A minibinder against a YggU-like protein from Sordariomycetes

A tryptophan, with its broad aromatic ring, sits on one of the strands that form the site studied here on a YggU-like protein from Sordariomycetes. The starting minibinder, 72 residues long, laid its second and third helices and the loop between them across these strands and the neighboring loops. All structures and effects below came from computer prediction rather than measurement, and real binding may differ.

Target sequence: MSTQRALWFVASKASKKPSPQGTQGGTIYIHCHVKPGASKTREGVTSITDEAVEICVAAQAKEGEANKAVVKVLSEALNLPKSNLEITQGLKSRAKTIAVAAPGSWVGGSGGEEECLERVKANLNKATEA

Starting binder: PPLSAEERERRIVETLNRMVAENPDVKTEAQLERIFIRGMAEALPDDHPLTEADMEILSALKARYADLLEAQ

Predicted complex (target, then binder):
């Protein structure tokens, strides 16, 4: 049975063709496993597997608070505004998928998707070291 | 019980097509993306994390609608 991937990129039409302005080129989907109720000192990205990004948050298991904390953790890890992130699946579940609007500079050039995913992986790996 | 791959595909396709039809004023790919983000949240139960097969369906639908928007 096919399982999920931790990171998936869905190109926009602009990202399939080079753009002089480096326009918005796609959406990154991040599959996360979220553990609520952690201490504030443990909050963050804890590990990355091929299947999921493991995240601990200090917020209670209440859906709205944990969701806000996950978005905050990923926003900080990726160095992107929270407005670039939205939960697209798993609003009431610990298994969540977050849609990230990739900046055009992440997707530009001939390597587009591959460069974008490598940047995301690098940022998330760096966050696990904190 | 978990939805089969066929049931997941049907739900995703039906929900996304319906939500696009319900939003006839969509003009940009960014507007379309927001519809799709919301649609995926509605298409599957919360305990059904997205799989590679689901993402392939989403990608194909996104590309099709993006082409239709450009053709207008």
């Amino acid at each position: 049975m096919s399982t999920q991937r931790a990171l998936w990129f869905v190109a926009s039409k602009a990202s399939k063709k080079p753009s002089p302005q480096g326009t918005q080129g796609g959406t990154i989907y991040i599959h996360c496993h979220v553990k609520p109720g952690a201490s504030k000192t443990r909050e963050g990205v804890t590990s990355i597997t091929d299947e999921a990004v493991e995240i601990c948050v200090a917020a209670q298991a209440k859906e709205g608070e944990a969701n806000k904390a996950v978005v905050k953790v990923l926003s900080e890890a990726l160095n992107l505004p929270k407005s670039n992130l939205e939960i697209t699946q798993g609003l009431k579940s610990r298994a969540k998928t977050i849609a990230v609007a990739a900046p055009g500079s992440w997707v530009g050039g001939s390597g587009g998707e591959e460069e974008c995913l490598e940047r995301v992986k690098a940022n998330l790996n760096k966050a696990t070291e904190a | 019980p978990p939805l089969s791959a066929e049931e997941r595909e049907r739900r995703i396709v039906e929900t996304l097509n319906r939500m696009v039809a319900e939003n006839p004023d969509v003009k940009t790919e960014a507007q379309l993306e927001r519809i799709f983000i919301r649609g995926m949240a509605e298409a599957l139960p919360d305990d059904h994390p997205l799989t590679e097969a689901d993402m392939e369906i989403l990608s194909a639908l996104k590309a099709r609608y993006a082409d239709l928007l450009e053709a207008q």

Each variant was compared with the template, the best design up to that point. Mutated residues always belong to the binder, and the residues they touch belong to the target.

The first variant was Glu33→Tyr/His48→Asn. Glu33, on the second helix, had hydrogen-bonded to Thr27 and Tyr29, while the backbone of loop residue His48 bonded to Gln89. Predicted affinity decreased sharply, and the starting design remained the template. No reliable binding arrangement emerged. A bulky ring may have fitted poorly in place of the glutamate, but the two mutations could not be separated.

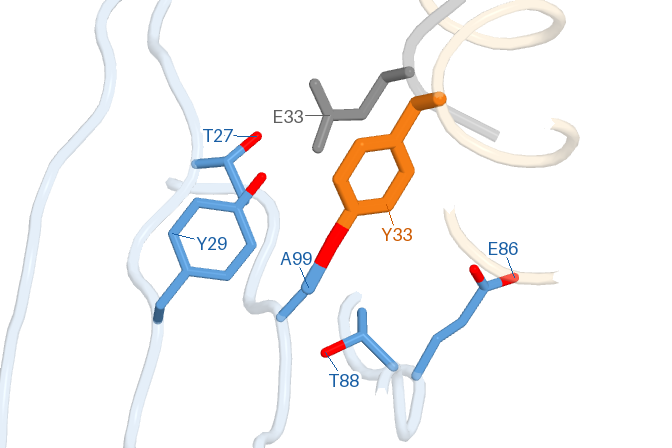
Glu33→Tyr is shown near target Thr27 and Tyr29, with the old side chain gray, the new one orange and target residues blue. Each close-up shows one of several predicted models, with close polar atoms joined by dashes; only those that persist from model to model count as bonds in the text.

In Glu29→Asp/Glu33→Gln/Leu58→His, the same glutamate changed along with Glu29, which lay against Ser12 and Lys13, and third-helix Leu58, which rested on Tyr29. The combination was predicted to stabilize the complex greatly and became the template. Asp29 added a hydrogen bond to Ser12, Gln33 kept the glutamate's bonds without its charge, and His58 reached Val10 while hydrogen-bonding to Tyr29. Nearby, binder Ser59 gained a bond to Trp8. Better-matched polar groups probably helped, though no single mutation could be credited.

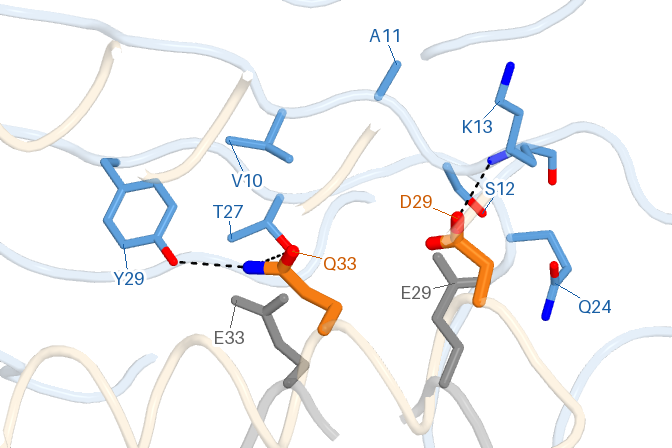
Glu29→Asp and Glu33→Gln appear with target Ser12, Lys13, Thr27 and Tyr29.

Ile37→Tyr replaced a second-helix residue that sat against Ala99. A large decrease in predicted affinity followed, and the isoleucine stayed. The variant could not be placed on the target with confidence, suggesting that this spot against the strands suited a compact hydrocarbon better than a long ring with a polar tip.

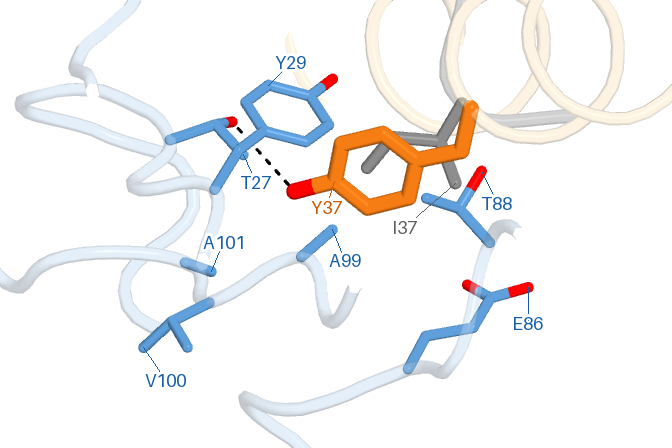
Ile37→Tyr is drawn among target Thr27, Glu86, Thr88 and Ala99.

One turn along, Ala41→Ile enlarged a residue that only grazed Thr88 and Gln89. This was predicted to destabilize the complex severely and was dropped. Ile41 pressed on Glu86 and Thr88, but binder Arg34 lost its salt bridge to Glu86 and binder Pro49 left target His31. The extra bulk may have wedged the helix out of position.

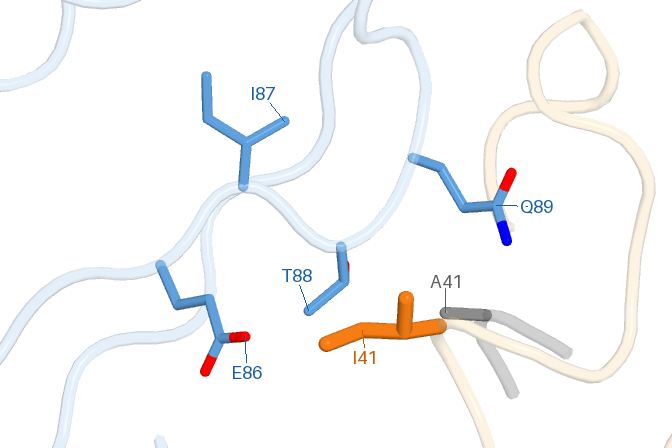
Ala41→Ile is shown beside target Glu86, Thr88 and Gln89.

Leu50→Asp/Glu56→Asp/Ala66→Arg altered a loop leucine lying on Tyr29 and Gln89, and third-helix residues touching Trp8 and Lys13, respectively. Predicted affinity fell steeply, so none was kept. The model found no convincing placement. Burying a charge at position 50, shortening the contact with tryptophan and setting arginine beside lysine were all plausible costs.

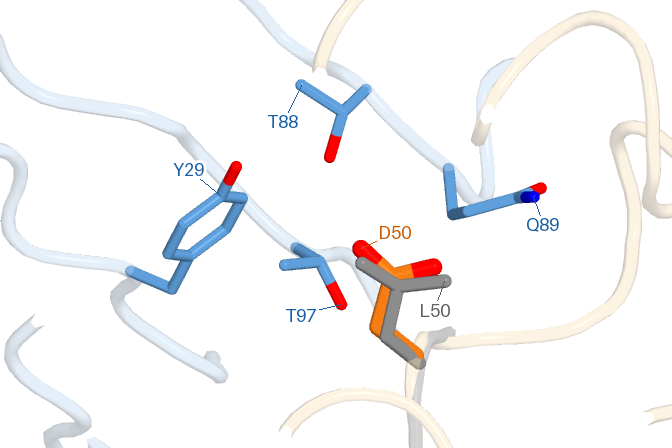
Leu50→Asp is shown near target Tyr29, Gln89 and Thr97, with the variant laid onto the earlier design's pose.

Lys62→Ile changed a third-helix residue that made little contact with Val10 and Ala11. Predicted affinity increased, and this variant became the template. Ile62 settled onto Val10, whose nonpolar side chain probably preferred a hydrophobic neighbor to a flexible, charged one. Binder Gln33 also traded its bond to Tyr29 for bonds to the backbone of Val10 and Ala11, while the Arg34 salt bridge disappeared.

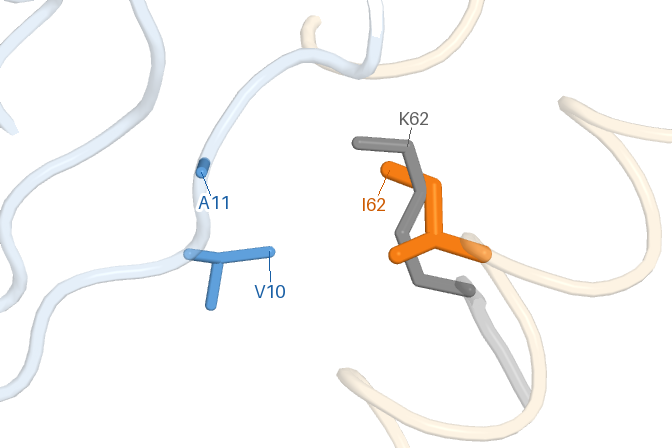
Lys62→Ile appears next to target Val10 and Ala11.

Next came Phe36→Tyr/Pro45→Gln/Glu52→Arg. Phe36 and Pro45 had only brushed Tyr29 and Gln89, respectively, whereas Glu52, early in the third helix, lay against Arg5 and Trp8 and formed a salt bridge with the arginine. The set was predicted to destabilize the complex strongly and was discarded. No dependable structure of the complex resulted. Repulsion between the new arginine and Arg5 was a likely contributor, though it was not tested alone.

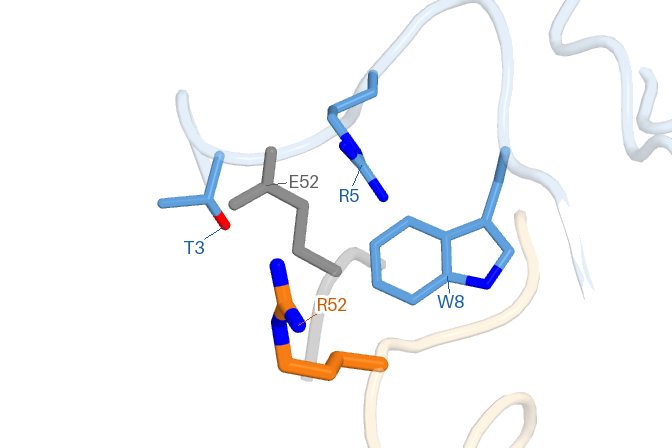
Glu52→Arg is drawn with target Thr3, Arg5 and Trp8.

Ala41→Ile/Asp46→Glu combined a change at the alanine, now resting on Thr88, with one at a loop aspartate that hydrogen-bonded to the backbone of Gly90, Leu91 and Lys92. Predicted affinity decreased greatly, leaving the template unchanged. Ile41 still touched Thr88, and Glu46 kept a main-chain bond to Gly90 but lost the side-chain bonds. Glutamate may have been too long for this loop, although Ile41 by itself had already been costly.

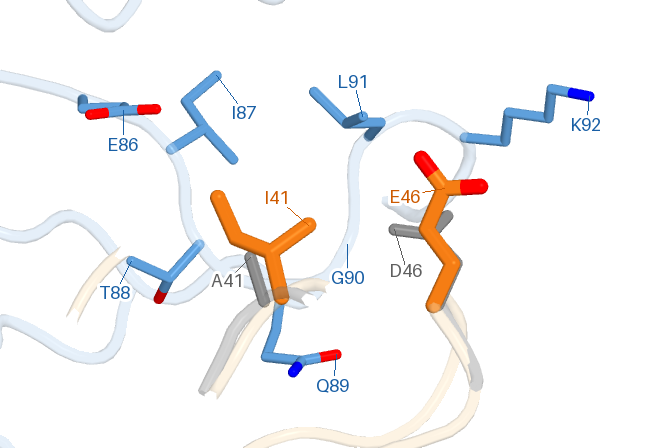
Asp46→Glu and Ala41→Ile are shown along target residues Glu86 to Lys92.

Asp29→Asn/Gln33→Leu involved an aspartate bonded to Ser12 and the backbone of Lys13 and Ala14, and a glutamine bonded to Thr27 and the backbone of Val10 and Ala11. The pair brought a large drop in predicted affinity and was not retained. Its position on the target was uncertain. Leucine cannot make glutamine's side-chain hydrogen bonds, and losing the charge near Lys13 may also have mattered.

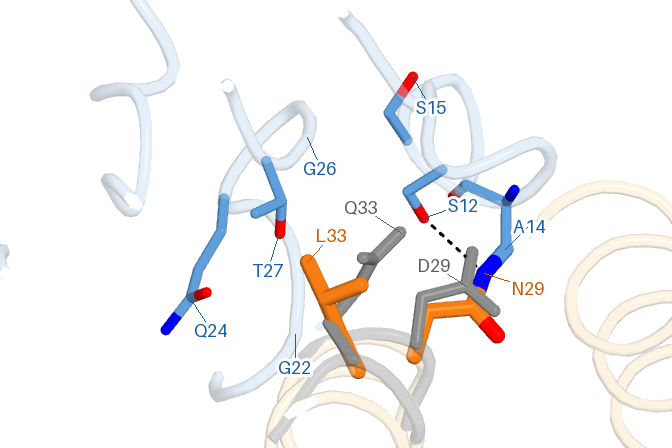
Gln33→Leu and Asp29→Asn appear near target Ser12, Ala14, Gln24 and Thr27.

Glu52→Val/Ile62→Tyr replaced the glutamate paired with Arg5 and the isoleucine on Val10. Together they were predicted to stabilize the complex, and both entered the template. Val52 gave up the salt bridge but lay against Gln4, Arg5 and Trp8, keeping the main-chain bond to Thr3. Tyr62 still covered Val10, and binder Arg34 regained Glu86. Nonpolar packing may have compensated for the lost charge pair, but each mutation's share was unknown.

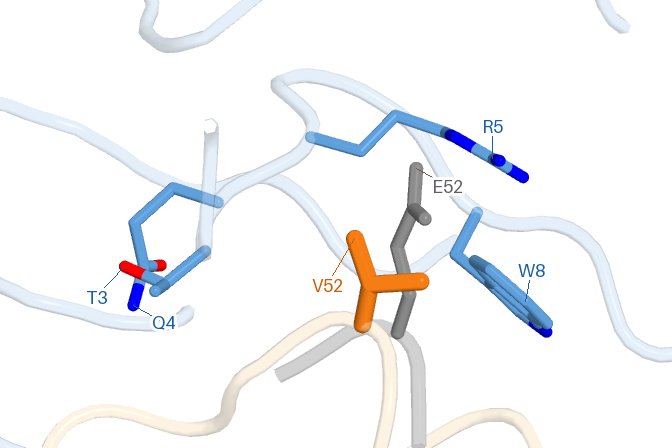
Glu52→Val is shown with target Thr3, Gln4, Arg5 and Trp8.

Gln33→Leu/Ala41→Leu/Met55→Leu put leucine in place of the glutamine bonded to Val10 and Thr27, the alanine on Thr88, and a third-helix methionine spanning Trp8 and Tyr29. Predicted affinity decreased markedly, and the template stood. With no trustworthy model of the complex, lost hydrogen bonds, crowding at position 41 and a poorer fit against the aromatic rings all remained possible causes.

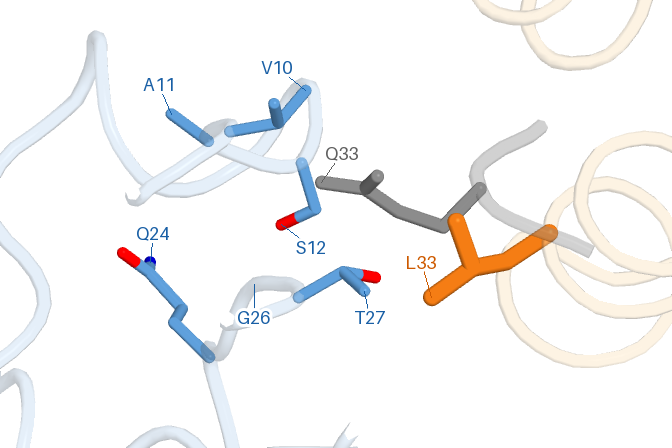
Gln33→Leu is drawn near target Val10, Gly26 and Thr27.

Leu44→Pro changed a loop residue at the fringe of Gln89. It was predicted to destabilize the complex greatly and was set aside. Pro44 made just as little contact, but binder Asp46 lost bonds to the backbone of Gly90 and Leu91. Proline restricts the main chain, so it probably reshaped the loop that positioned the aspartate.

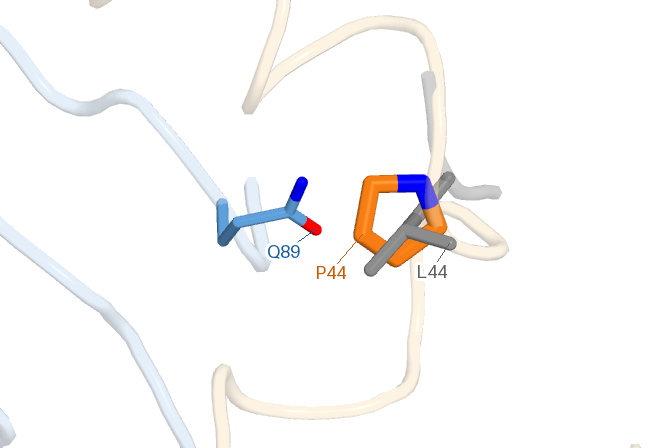
Leu44→Pro appears beside target Gln89.

In Ala30→Asn/Gln33→Phe/Asp67→Glu, the alanine had skimmed Gln24, the glutamine had bonded to Val10 and Thr27, and the aspartate had formed a salt bridge with Lys13. Predicted affinity dropped far below the template's, and none was adopted. Asn30 stayed peripheral, Phe33 leaned on Thr27 without hydrogen bonding, and Glu67 hardly reached Lys13. Either loss of polar contact could have contributed.

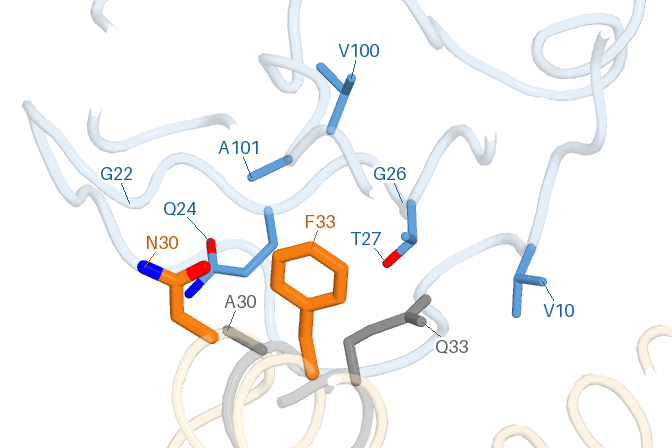
Gln33→Phe and Ala30→Asn are shown with target Val10, Gly22, Gln24 and Thr27.

Gln33→Val changed that glutamine alone, with its bonds to Val10 and Thr27. Predicted affinity decreased, so glutamine was kept. Val33 touched Gly25, Gly26 and Ala101 instead, and binder Arg34 lost its salt bridge to Glu86. Together with the tyrosine, leucine and phenylalanine variants, this suggested that the position needed a slender side chain able to hydrogen-bond.

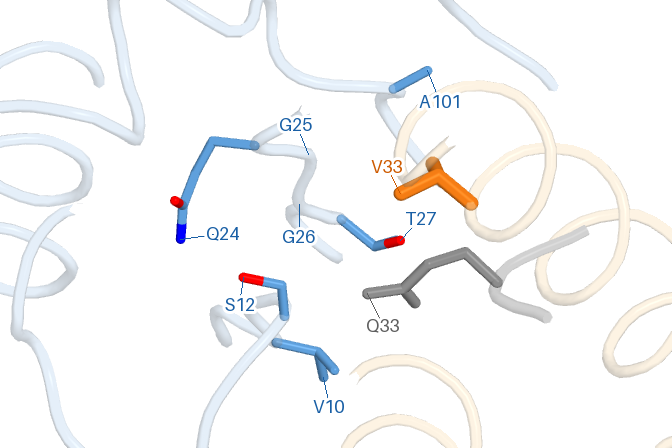
Gln33→Val is drawn among target Val10, Gly25, Gly26, Thr27 and Ala101.

Ala41→Asp/Met55→Leu revisited the alanine on Thr88 and the methionine across Trp8 and Tyr29. The pair was predicted to destabilize the complex severely and was not carried forward. No clear binding mode appeared. Aspartate added bulk and a negative charge near target Glu86, while branched leucine may have followed the rings less well than flexible methionine, but neither effect was isolated.

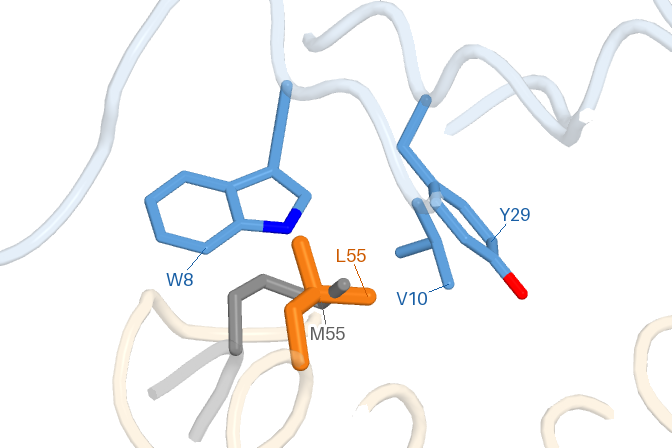
Met55→Leu is shown near target Trp8, Val10 and Tyr29.

Asp46→Leu/Glu70→Tyr replaced the aspartate bonded to the backbone from Gly90 to Lys92 and a glutamate by then only loosely touching Lys13. A decrease in predicted affinity left the template as it was. Tyr70 lay against Lys13, but Leu46 retained only the main-chain bond to Gly90. The new packing apparently did not make up for the aspartate's hydrogen bonds.

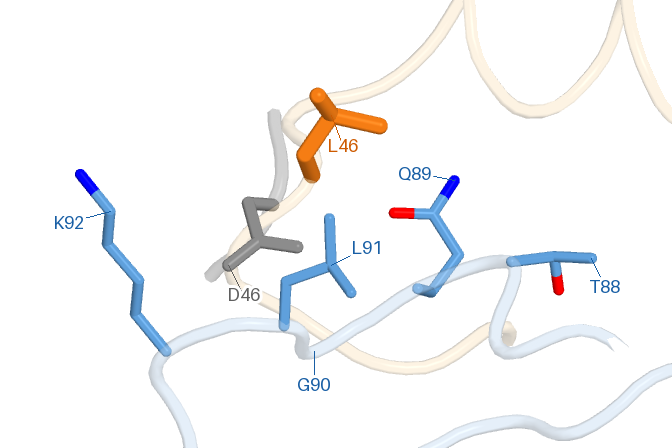
Asp46→Leu appears with target Gly90, Leu91 and Lys92.

The best design was therefore the Glu52→Val/Ile62→Tyr variant, which differed from the start by Glu29→Asp/Glu33→Gln/Glu52→Val/Leu58→His/Lys62→Tyr. Its predicted affinity was far higher than the starting design's, and its interface was modelled with confidence.

Final binder: PPLSAEERERRIVETLNRMVAENPDVKTDAQLQRIFIRGMAEALPDDHPLTVADMEIHSALYARYADLLEAQ

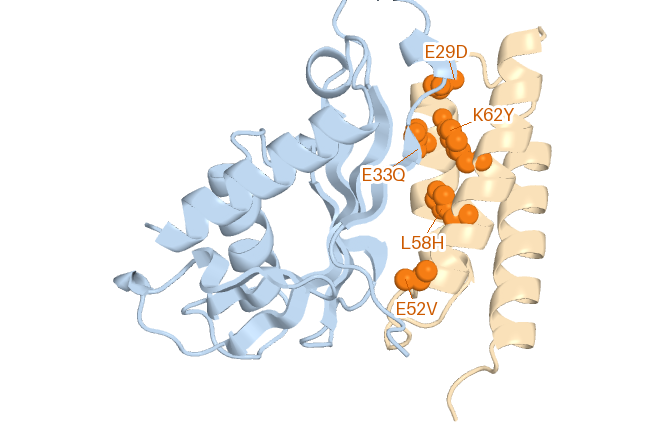
The whole final complex is shown with the target pale blue, the binder pale orange and the side chains that differ from the start as orange spheres.

The predictions favored a binder that covered the target's Trp8, Val10 and Tyr29 with nonpolar or aromatic side chains, here Val52, Met55, His58 and Tyr62. On the second helix, they favored compact Ile37 against target Ala99 and small Ala41 against target Thr88. Polar contacts surrounded this packing: binder Gln33 bonded to target Thr27 and the Val10 backbone, and binder Asp46 to the backbone from Gly90 to Lys92. Binder Asp29 and Asp67 sat by target Lys13, and binder Arg34 paired with target Glu86.

The clearest things to avoid, each predicted to lower affinity on its own, were tyrosine at binder position 37, isoleucine at 41, proline at 44 and valine at 33. Evidence from combined mutations also weighed, less firmly, against other hydrophobic or aromatic residues at 33, replacing Asp46 or Met55, a charge at 50, and positive charges facing the target's Arg5 or Lys13.